# Fitting a nanobody to the helices of an HPt domain

How does a protein grip a helical surface where small, oily side chains lie right beside charged ones? It must cover the nonpolar patches without stranding a charge away from water or crowding the helices. Here the target is an HPt domain-containing protein from Halieaceae, and the binder is a nanobody. All structures and binding effects described here are computed, not measured.

Target sequence: MILGKFRAEIAGDIAALGELAASGDPEPIRALAHRLKGTCSNAQAMPISNVAKLLQTAMAAGDMSQAPGLINALQLERESLEQYLADKGL

Starting nanobody: QVQLQESGGGLVQAGGSLRLSCAASGSTSSINAMGWYRQAPGKQRELVAVIVRDFIYYADSVKGRFTISRDNAKNTVYLQMDSLRPEDTAVYYCNANRYGYVPQQYWGQGTQVTVSS

Predicted complex (target, then binder):
Amino acid sequence: MILGKFRAEIAGDIAALGELAASGDPEPIRALAHRLKGTCSNAQAMPISNVAKLLQTAMAAGDMSQAPGLINALQLERESLEQYLADKGL
Amino acid sequence: QVQLQESGGGLVQAGGSLRLSCAASGSTSSINAMGWYRQAPGKQRELVAVIVRDFIYYADSVKGRFTISRDNAKNTVYLQMDSLRPEDTAVYYCNANRYGYVPQQYWGQGTQVTVSS
């Protein structure tokens, strides 16, 4: 996966998680978190992958109360990745 | 202000097919998640399918039989329903979600789908 495409995909997935959270249904969020976990694990973006796993687990348990905080954590980890890449000239 | 208009419902025999459409109009610029719910008599409304960006989710009860798709240029979402069963009989509602500081949900008026045995 090309770096630019990867960055766009994870940004899109995290935005989609936020958009899904308004519905109150945990299963679509669990499914997308599973996909994001895999995408990030394959690219060795482990901080994002680890938070995605936490979100997947919480949604599998039906615990919607964790969704806003974990989605925010995903956004913060993505911002950290973007800062790291910017510091590298990428 | 967003208005959702469903079409395509009707009566069909078991094993048949229907295609539902839902057109969104009005202030649609931040509508990103669209989908279908259904409500059978005496049951709670349930999620059928949702599409957001390039992500699609289906309820287990319809996987492999129903297909959701979206035409972003027309702000229209479709539900192709194949291999219909009497258990699919319900009012189908289009749903759209606006992302933002104050998230908003929008619902269509519903379209009846009746599957006869």

Numbering runs sequentially along each chain, without an antibody scheme. Mutations are always in the binder, and each trial is built on and compared with the running best.

## The face around Glu19 and Leu20

Tyr99, in the binder's CDR3 loop, rests against the target's Gly18 and Glu19. Does tyrosine 99 to serine make the binder bind better? Yes, predicted binding goes up, and this becomes the running best. Ser99 hydrogen-bonds to Glu19, while the binder's Asn97 settles against the target's Ala22. A short hydroxyl side chain probably suits the carboxylate better than a bulky ring.

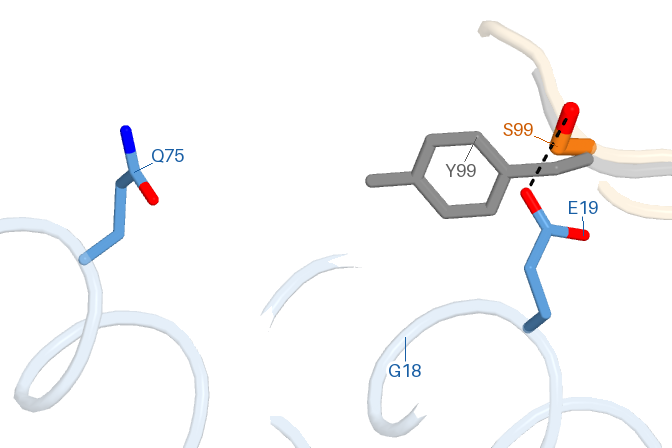
Tyrosine 99 to serine near Gly18 and Glu19, with the old side chain gray, the new one orange and target residues blue. These views use one predicted model apiece and draw its polar contacts as dashes; the text follows the consensus of the predictions, so the two can differ.

In CDR2, Val52 touches the target's Ala16, Glu19 and Leu20, and Tyr57 covers its Glu27, Pro28 and Ala31. Ser99 bonds to Glu19. Is binding enhanced by valine 52 to threonine, tyrosine 57 to arginine and serine 99 to threonine? No, predicted binding is greatly diminished, and no reliable complex emerges. Making two nonpolar contacts more polar may be costly, but the mutations cannot be judged separately.

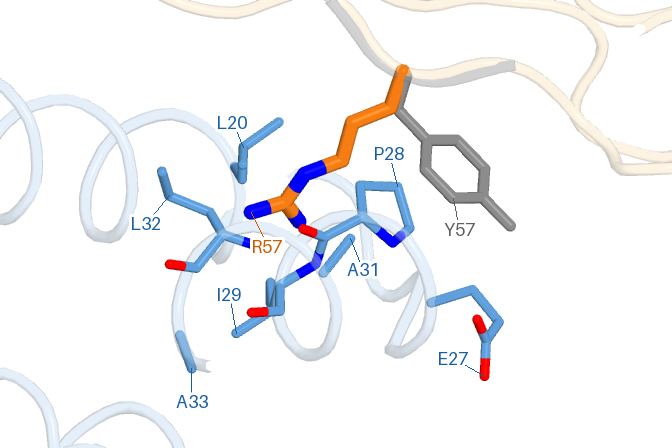
Tyrosine 57 to arginine, laid onto the earlier pose near the target's Glu27, Pro28 and Ala31.

What is the verdict on valine 52 to alanine alone, against the same Ala16, Glu19 and Leu20? Unfavorable: weaker predicted binding. Alanine keeps these neighbors, and the binder's Arg53 gains a backbone hydrogen bond to Glu19. However, the binder's Asn32 loses its bond to Glu19, and its Asp54 loses a salt bridge to the target's Arg35. The smaller side chain seems to shift the surrounding fit.

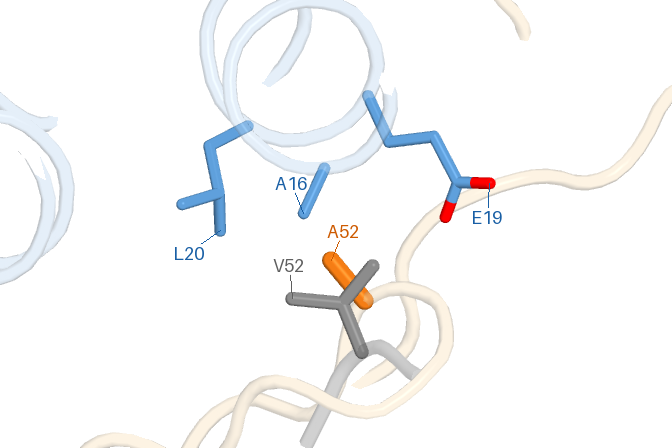
Valine 52 to alanine beside the target's Ala16, Glu19 and Leu20.

Arg53 lies along the target's Gly12, Ala15 and Ala16, and Phe55 sits on its Leu20, Ala31 and Leu32. Do arginine 53 to tryptophan and phenylalanine 55 to valine improve binding? No, it is predicted to be far worse, with no dependable placement. Tryptophan may be too bulky against the helix, and valine too short to cover the leucines.

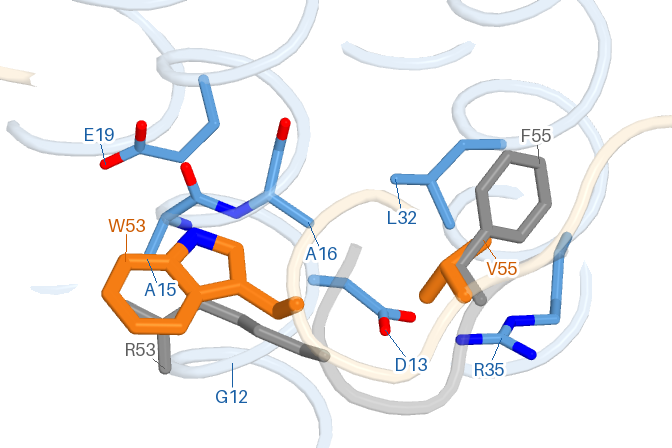
Arginine 53 to tryptophan and phenylalanine 55 to valine, overlaid on the earlier pose near the target's Ala16, Leu32 and Arg35.

## Ala22, Pro28 and the charged side chains

In CDR3, Pro103 grazes the target's Ala22, and Gln105 touches that residue and hydrogen-bonds to its backbone. Is binding enhanced by proline 103 to methionine with glutamine 105 to asparagine? No, computed binding is diminished. Methionine packs against Ala22, but asparagine, one carbon shorter than glutamine, loses the hydrogen bond. The added packing apparently does not repay that loss or the loss of proline's rigidity.

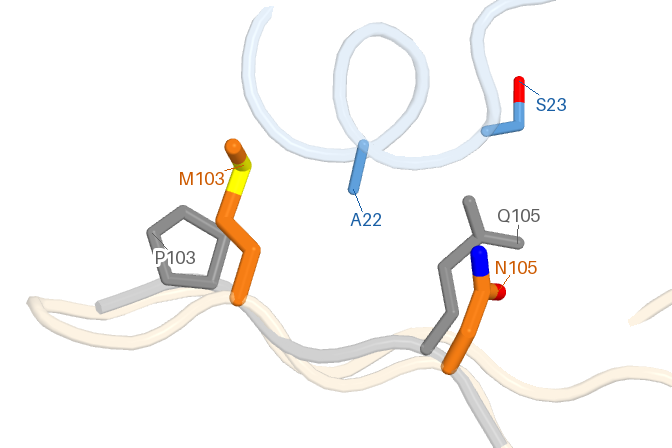
Proline 103 to methionine and glutamine 105 to asparagine near the target's Ala22 and Ser23.

Val52 meets the target's Ala16, Glu19 and Leu20, and Tyr57 its Glu27, Pro28 and Ala31. What is the verdict on valine 52 to alanine with tyrosine 57 to proline? Strongly unfavorable: predicted binding is much weaker, and the binder's position becomes uncertain. Ala52 alone kept a defined complex, so suspicion falls on proline, which removes the ring and may distort the strand.

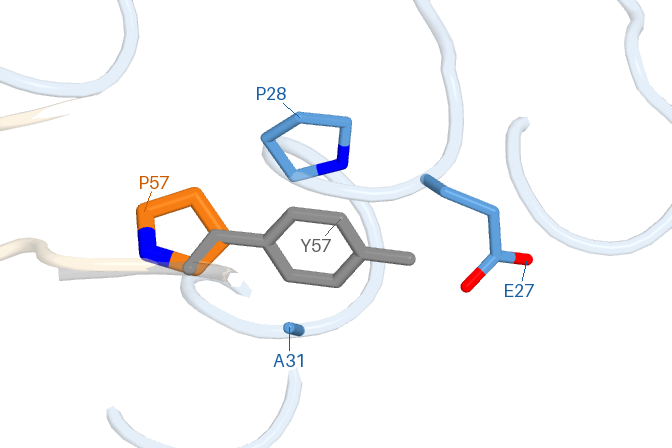
Tyrosine 57 to proline, placed on the earlier pose beside the target's Glu27, Pro28 and Ala31.

Asp54 pairs with the target's Arg35 but lies near its like-charged Asp13. Phe55 covers the target's leucine patch, and Ser99 bonds to Glu19. Do aspartate 54 to glutamate, phenylalanine 55 to proline and serine 99 to arginine strengthen binding? No, modelled binding falls sharply, without a convincing arrangement. Losing the phenyl ring is one plausible cause among these changes.

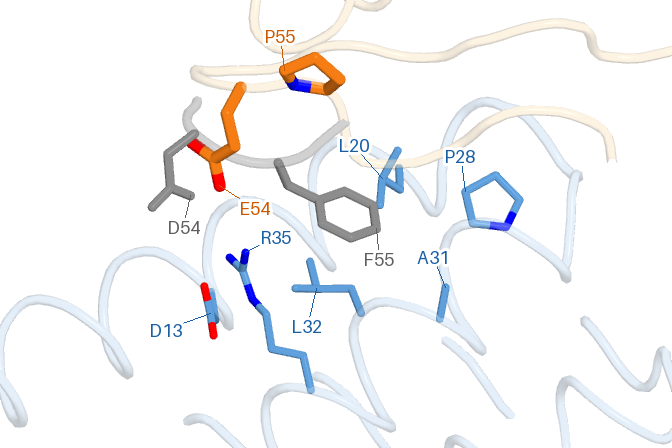
Aspartate 54 to glutamate and phenylalanine 55 to proline, superimposed on the earlier pose near the target's Asp13, Leu32 and Arg35.

Asn32, in CDR1, hydrogen-bonds to the target's Glu19, and Asn97 touches its Ala22. Is binding enhanced by asparagine 32 to aspartate and asparagine 97 to aspartate? No, it is predicted to be greatly diminished, and no clear binding mode remains. Both mutations bring negative charge near Glu19, so repulsion is a likely explanation.

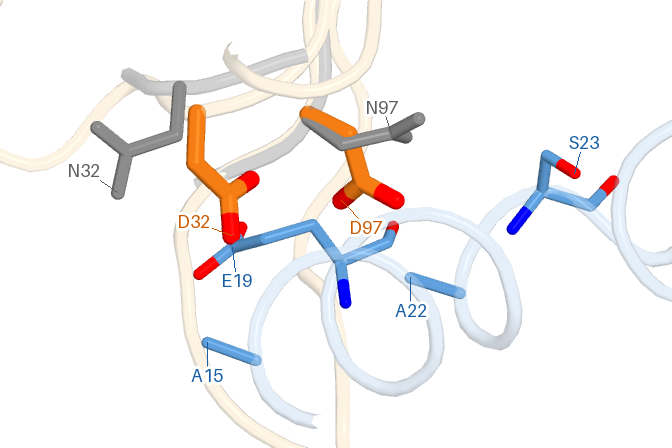
Asparagines 32 and 97 to aspartate, laid onto the earlier pose around the target's Glu19 and Ala22.

Asp54 still sits between the target's Asp13 and Arg35, and Asn97 against its Ala22. What is the verdict on aspartate 54 to threonine with asparagine 97 to isoleucine? Favorable: stronger predicted binding, and both mutations enter the running best. Thr54 only brushes Arg35, giving up the salt bridge but also the repulsion from Asp13. Ile97 packs against the target's Ala22 and Ser23. Either charge relief or better nonpolar packing could explain the gain.

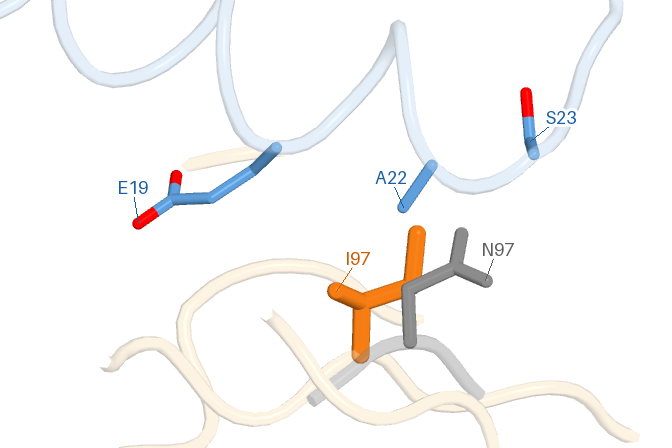
Asparagine 97 to isoleucine beside the target's Glu19, Ala22 and Ser23.

## Across the two helices

Arg53 now forms a salt bridge with the target's Glu19 and touches its Ala15 and Ala16. Phe55 contacts the target's Leu20, Ala31, Leu32 and Arg35. Do arginine 53 to valine and phenylalanine 55 to tyrosine help? No, predicted binding is far worse, with no trustworthy complex. Valine cannot form the salt bridge, and tyrosine may push a hydroxyl into oily surroundings.

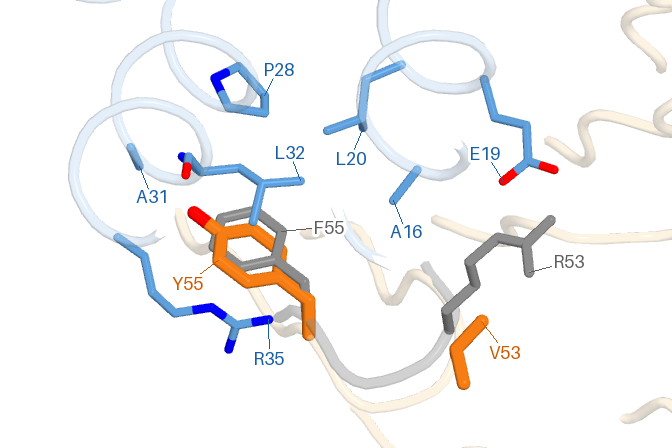
Arginine 53 to valine and phenylalanine 55 to tyrosine, overlaid on the earlier pose near the target's Glu19, Leu20 and Leu32.

The binder's Ala33 has no lasting target contact, Thr54 skims the target's Arg35, and Ile97 meets its Ala22 and Ser23. Is binding enhanced by alanine 33 to isoleucine, threonine 54 to aspartate and isoleucine 97 to asparagine? No, computed binding is heavily diminished, and the docking is unresolved. The last two mutations restore an earlier design that did dock, which suggests that Ile33 fits poorly there.

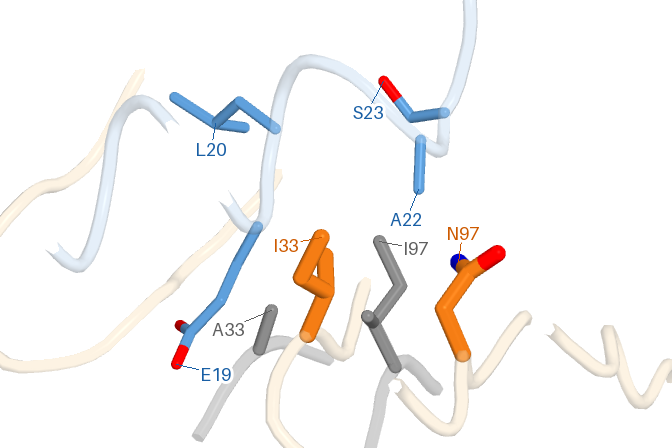
Alanine 33 to isoleucine and isoleucine 97 to asparagine near the target's Glu19, Leu20 and Ala22.

Val52 touches the target's Ala16 and Leu20, Arg53 pairs with its Glu19, and Tyr57 covers its Pro28. What is the verdict on valine 52 to phenylalanine, arginine 53 to histidine and tyrosine 57 to methionine? Strongly unfavorable: much weaker predicted binding, with no settled orientation. Crowding, a lost charge and a lost flat ring could each contribute.

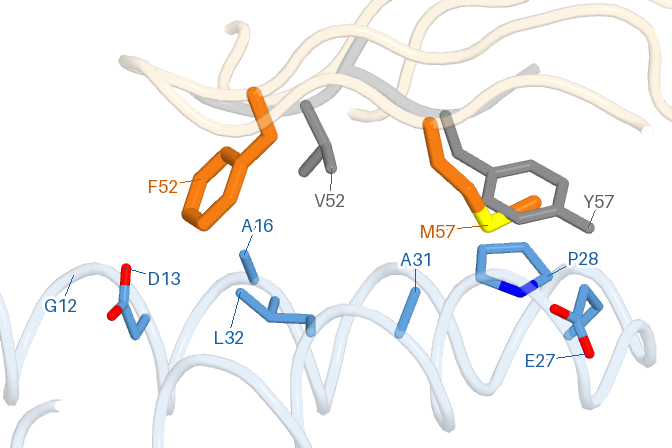
Valine 52 to phenylalanine and tyrosine 57 to methionine near the target's Ala16, Pro28 and Ala31.

Tyr57 lies over the target's Glu27, Pro28 and Ala31, and Ser99 bonds to its Glu19. Do tyrosine 57 to arginine and serine 99 to histidine improve binding? No, it is expected to be far worse, and the binder cannot be placed reliably. Arginine might seem a natural partner for Glu27, yet both variants carrying it lose their fit, although neither isolates it.

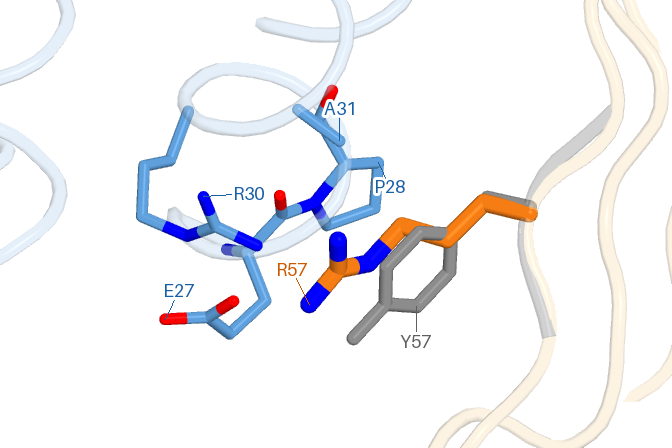
Tyrosine 57 to arginine, set onto the earlier pose near the target's Glu27, Pro28 and Arg30.

Val50, in CDR2, spans the target's Leu20 and Pro28, while Ser99 holds its Glu19. Is binding enhanced by valine 50 to isoleucine with serine 99 to tyrosine? No, predicted binding is diminished. Ile50 keeps Leu20 but loses Pro28, and Tyr99 rests on Glu19 without the hydrogen bond. This fits the earlier preference for serine, though isoleucine may share the blame.

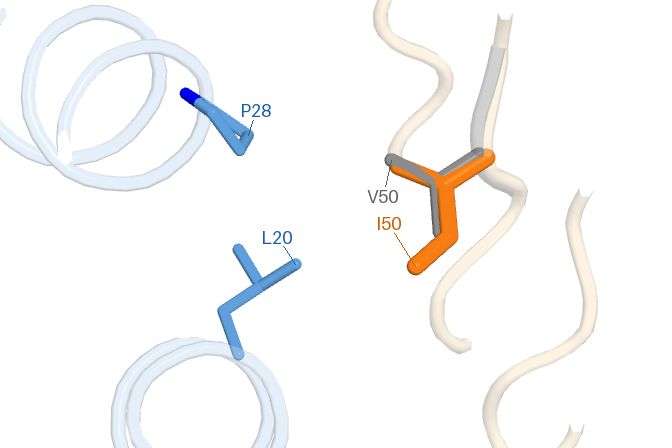
Valine 50 to isoleucine beside the target's Leu20 and Pro28.

Asn32 bonds to the target's Glu19, and Ile97 packs against its Ala22 and Ser23. What is the verdict on asparagine 32 to tyrosine with isoleucine 97 to tyrosine? Strongly unfavorable: modelled binding is much weaker, and no credible complex forms. Two large rings probably overfill the space beside this helix.

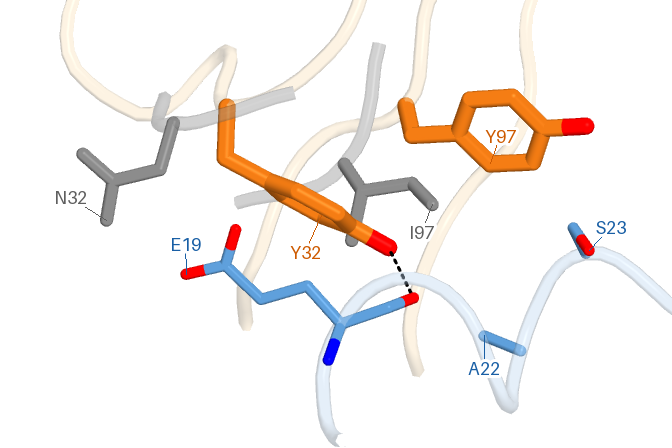
Asparagine 32 and isoleucine 97 to tyrosine around the target's Glu19, Ala22 and Ser23.

## The helix from Gly12 to Ala22

The binder's Ala33 and Tyr101 make no steady contact with the target, while Val52 touches its Ala16 and Leu20. Do alanine 33 to threonine, valine 52 to alanine and tyrosine 101 to serine make the binder bind better? Yes, predicted binding goes up, and all three join the running best. Thr33 hydrogen-bonds to Glu19 as the binder's Asn32 lets go of it. Ala52 retains only Leu20, and Ser101 stays clear of the target. The new bond is a plausible source of the gain, but it is not isolated. Ala52 was unfavorable alone earlier, so it is either tolerated here or helped by its new neighbors.

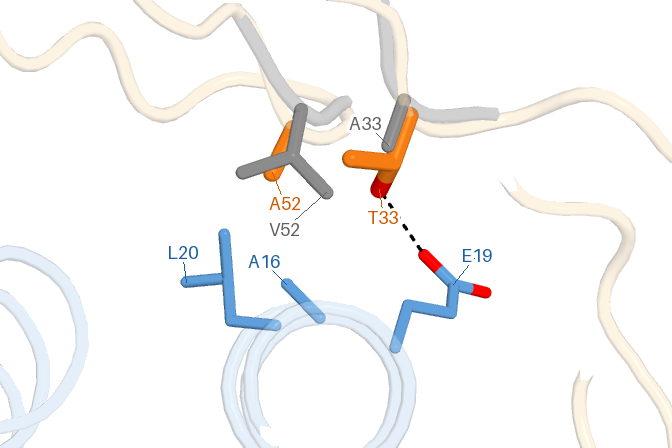
Alanine 33 to threonine and valine 52 to alanine beside the target's Ala16, Glu19 and Leu20.

Thr33 bonds to the target's Glu19, and Ile97 now packs against Glu19 and Ala22. Is binding enhanced by threonine 33 to alanine with isoleucine 97 to valine? No, computed binding is greatly diminished. Both shorter side chains make only glancing contact. Losing the hydroxyl and loosening the packing could both matter.

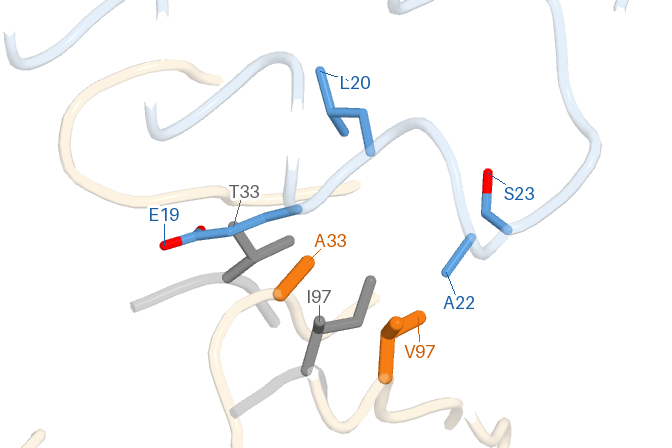
Threonine 33 to alanine and isoleucine 97 to valine near the target's Glu19 and Ala22.

Arg53 runs along the target's Gly12, Ala15 and Ala16 and pairs with its Glu19. What is the verdict on arginine 53 to lysine? Strongly unfavorable: much weaker predicted binding. Lysine finds no stable contact. The binder's Asn32 regains Glu19, but its Ser99 loses that partner, its Ala52 leaves Leu20, and its framework Tyr37 loses a hydrogen bond to the target's Asp25. Charge alone seems insufficient without arginine's reach and flat guanidinium group.

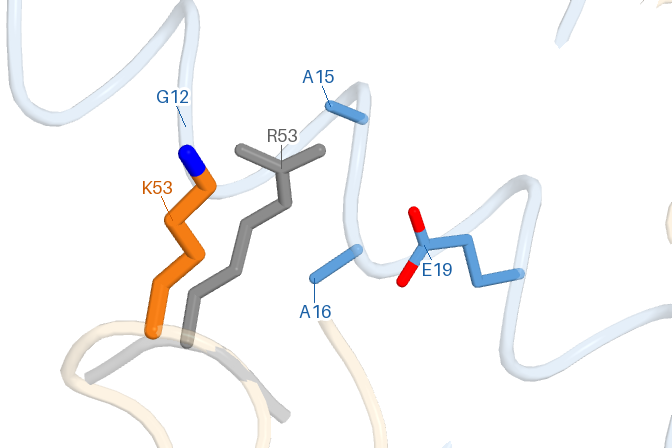
Arginine 53 to lysine beside the target's Gly12, Ala15, Ala16 and Glu19.

Ala52 touches the target's Leu20. Does alanine 52 to isoleucine improve binding? No, it is predicted to be far worse. Isoleucine contacts the target's Ala16 and Glu19 instead. The binder's Asn32 regains its bond to Glu19, but Arg53 loses its salt bridge and its packing on the target's Ala15 and Ala16. The extra bulk appears to displace the neighboring arginine.

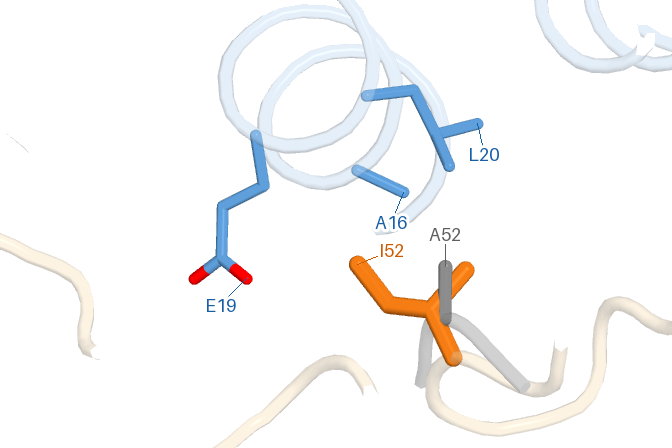
Alanine 52 to isoleucine against the target's Ala16, Glu19 and Leu20.

## The whole interface

The best design overall carries Thr33, Ala52, Thr54, Ile97, Ser99 and Ser101. It is predicted to bind far better than the starting nanobody, with a confidently modelled interface.

Final nanobody: QVQLQESGGGLVQAGGSLRLSCAASGSTSSINTMGWYRQAPGKQRELVAVIARTFIYYADSVKGRFTISRDNAKNTVYLQMDSLRPEDTAVYYCNAIRSGSVPQQYWGQGTQVTVSS

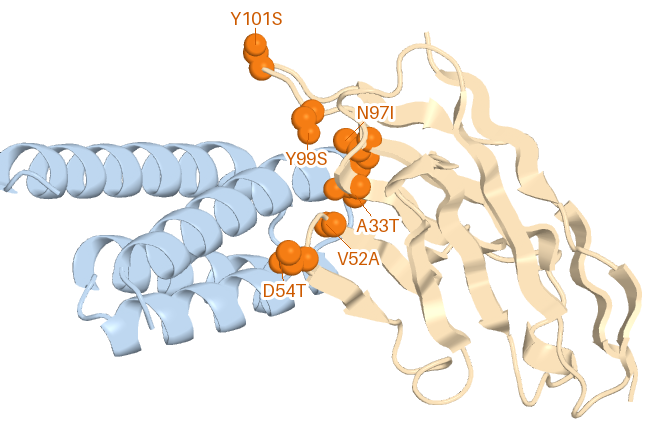
The final complex, with the target pale blue, the binder pale orange and side chains that differ from the start as orange spheres.

The predictions favor surrounding the target's Glu19 with short hydroxyl side chains at binder positions 33 and 99, and arginine specifically at 53. They favor a small residue at 52 and isoleucine at 97, against the target's Ala22.

On the target's nonpolar patch of Leu20, Pro28, Ala31 and Leu32, they favor keeping the binder's Val50, Phe55 and Tyr57, although these were only changed alongside other mutations. Position 54 can do without its negative charge. At the edge, the binder's Tyr37 and Leu47 meet the target's Asp25, and Gln105 reaches the backbone of its Ala22.

The predictions argue against acidic side chains near Glu19, bulky residues crowding its helix, and replacing the aromatic rings of CDR2.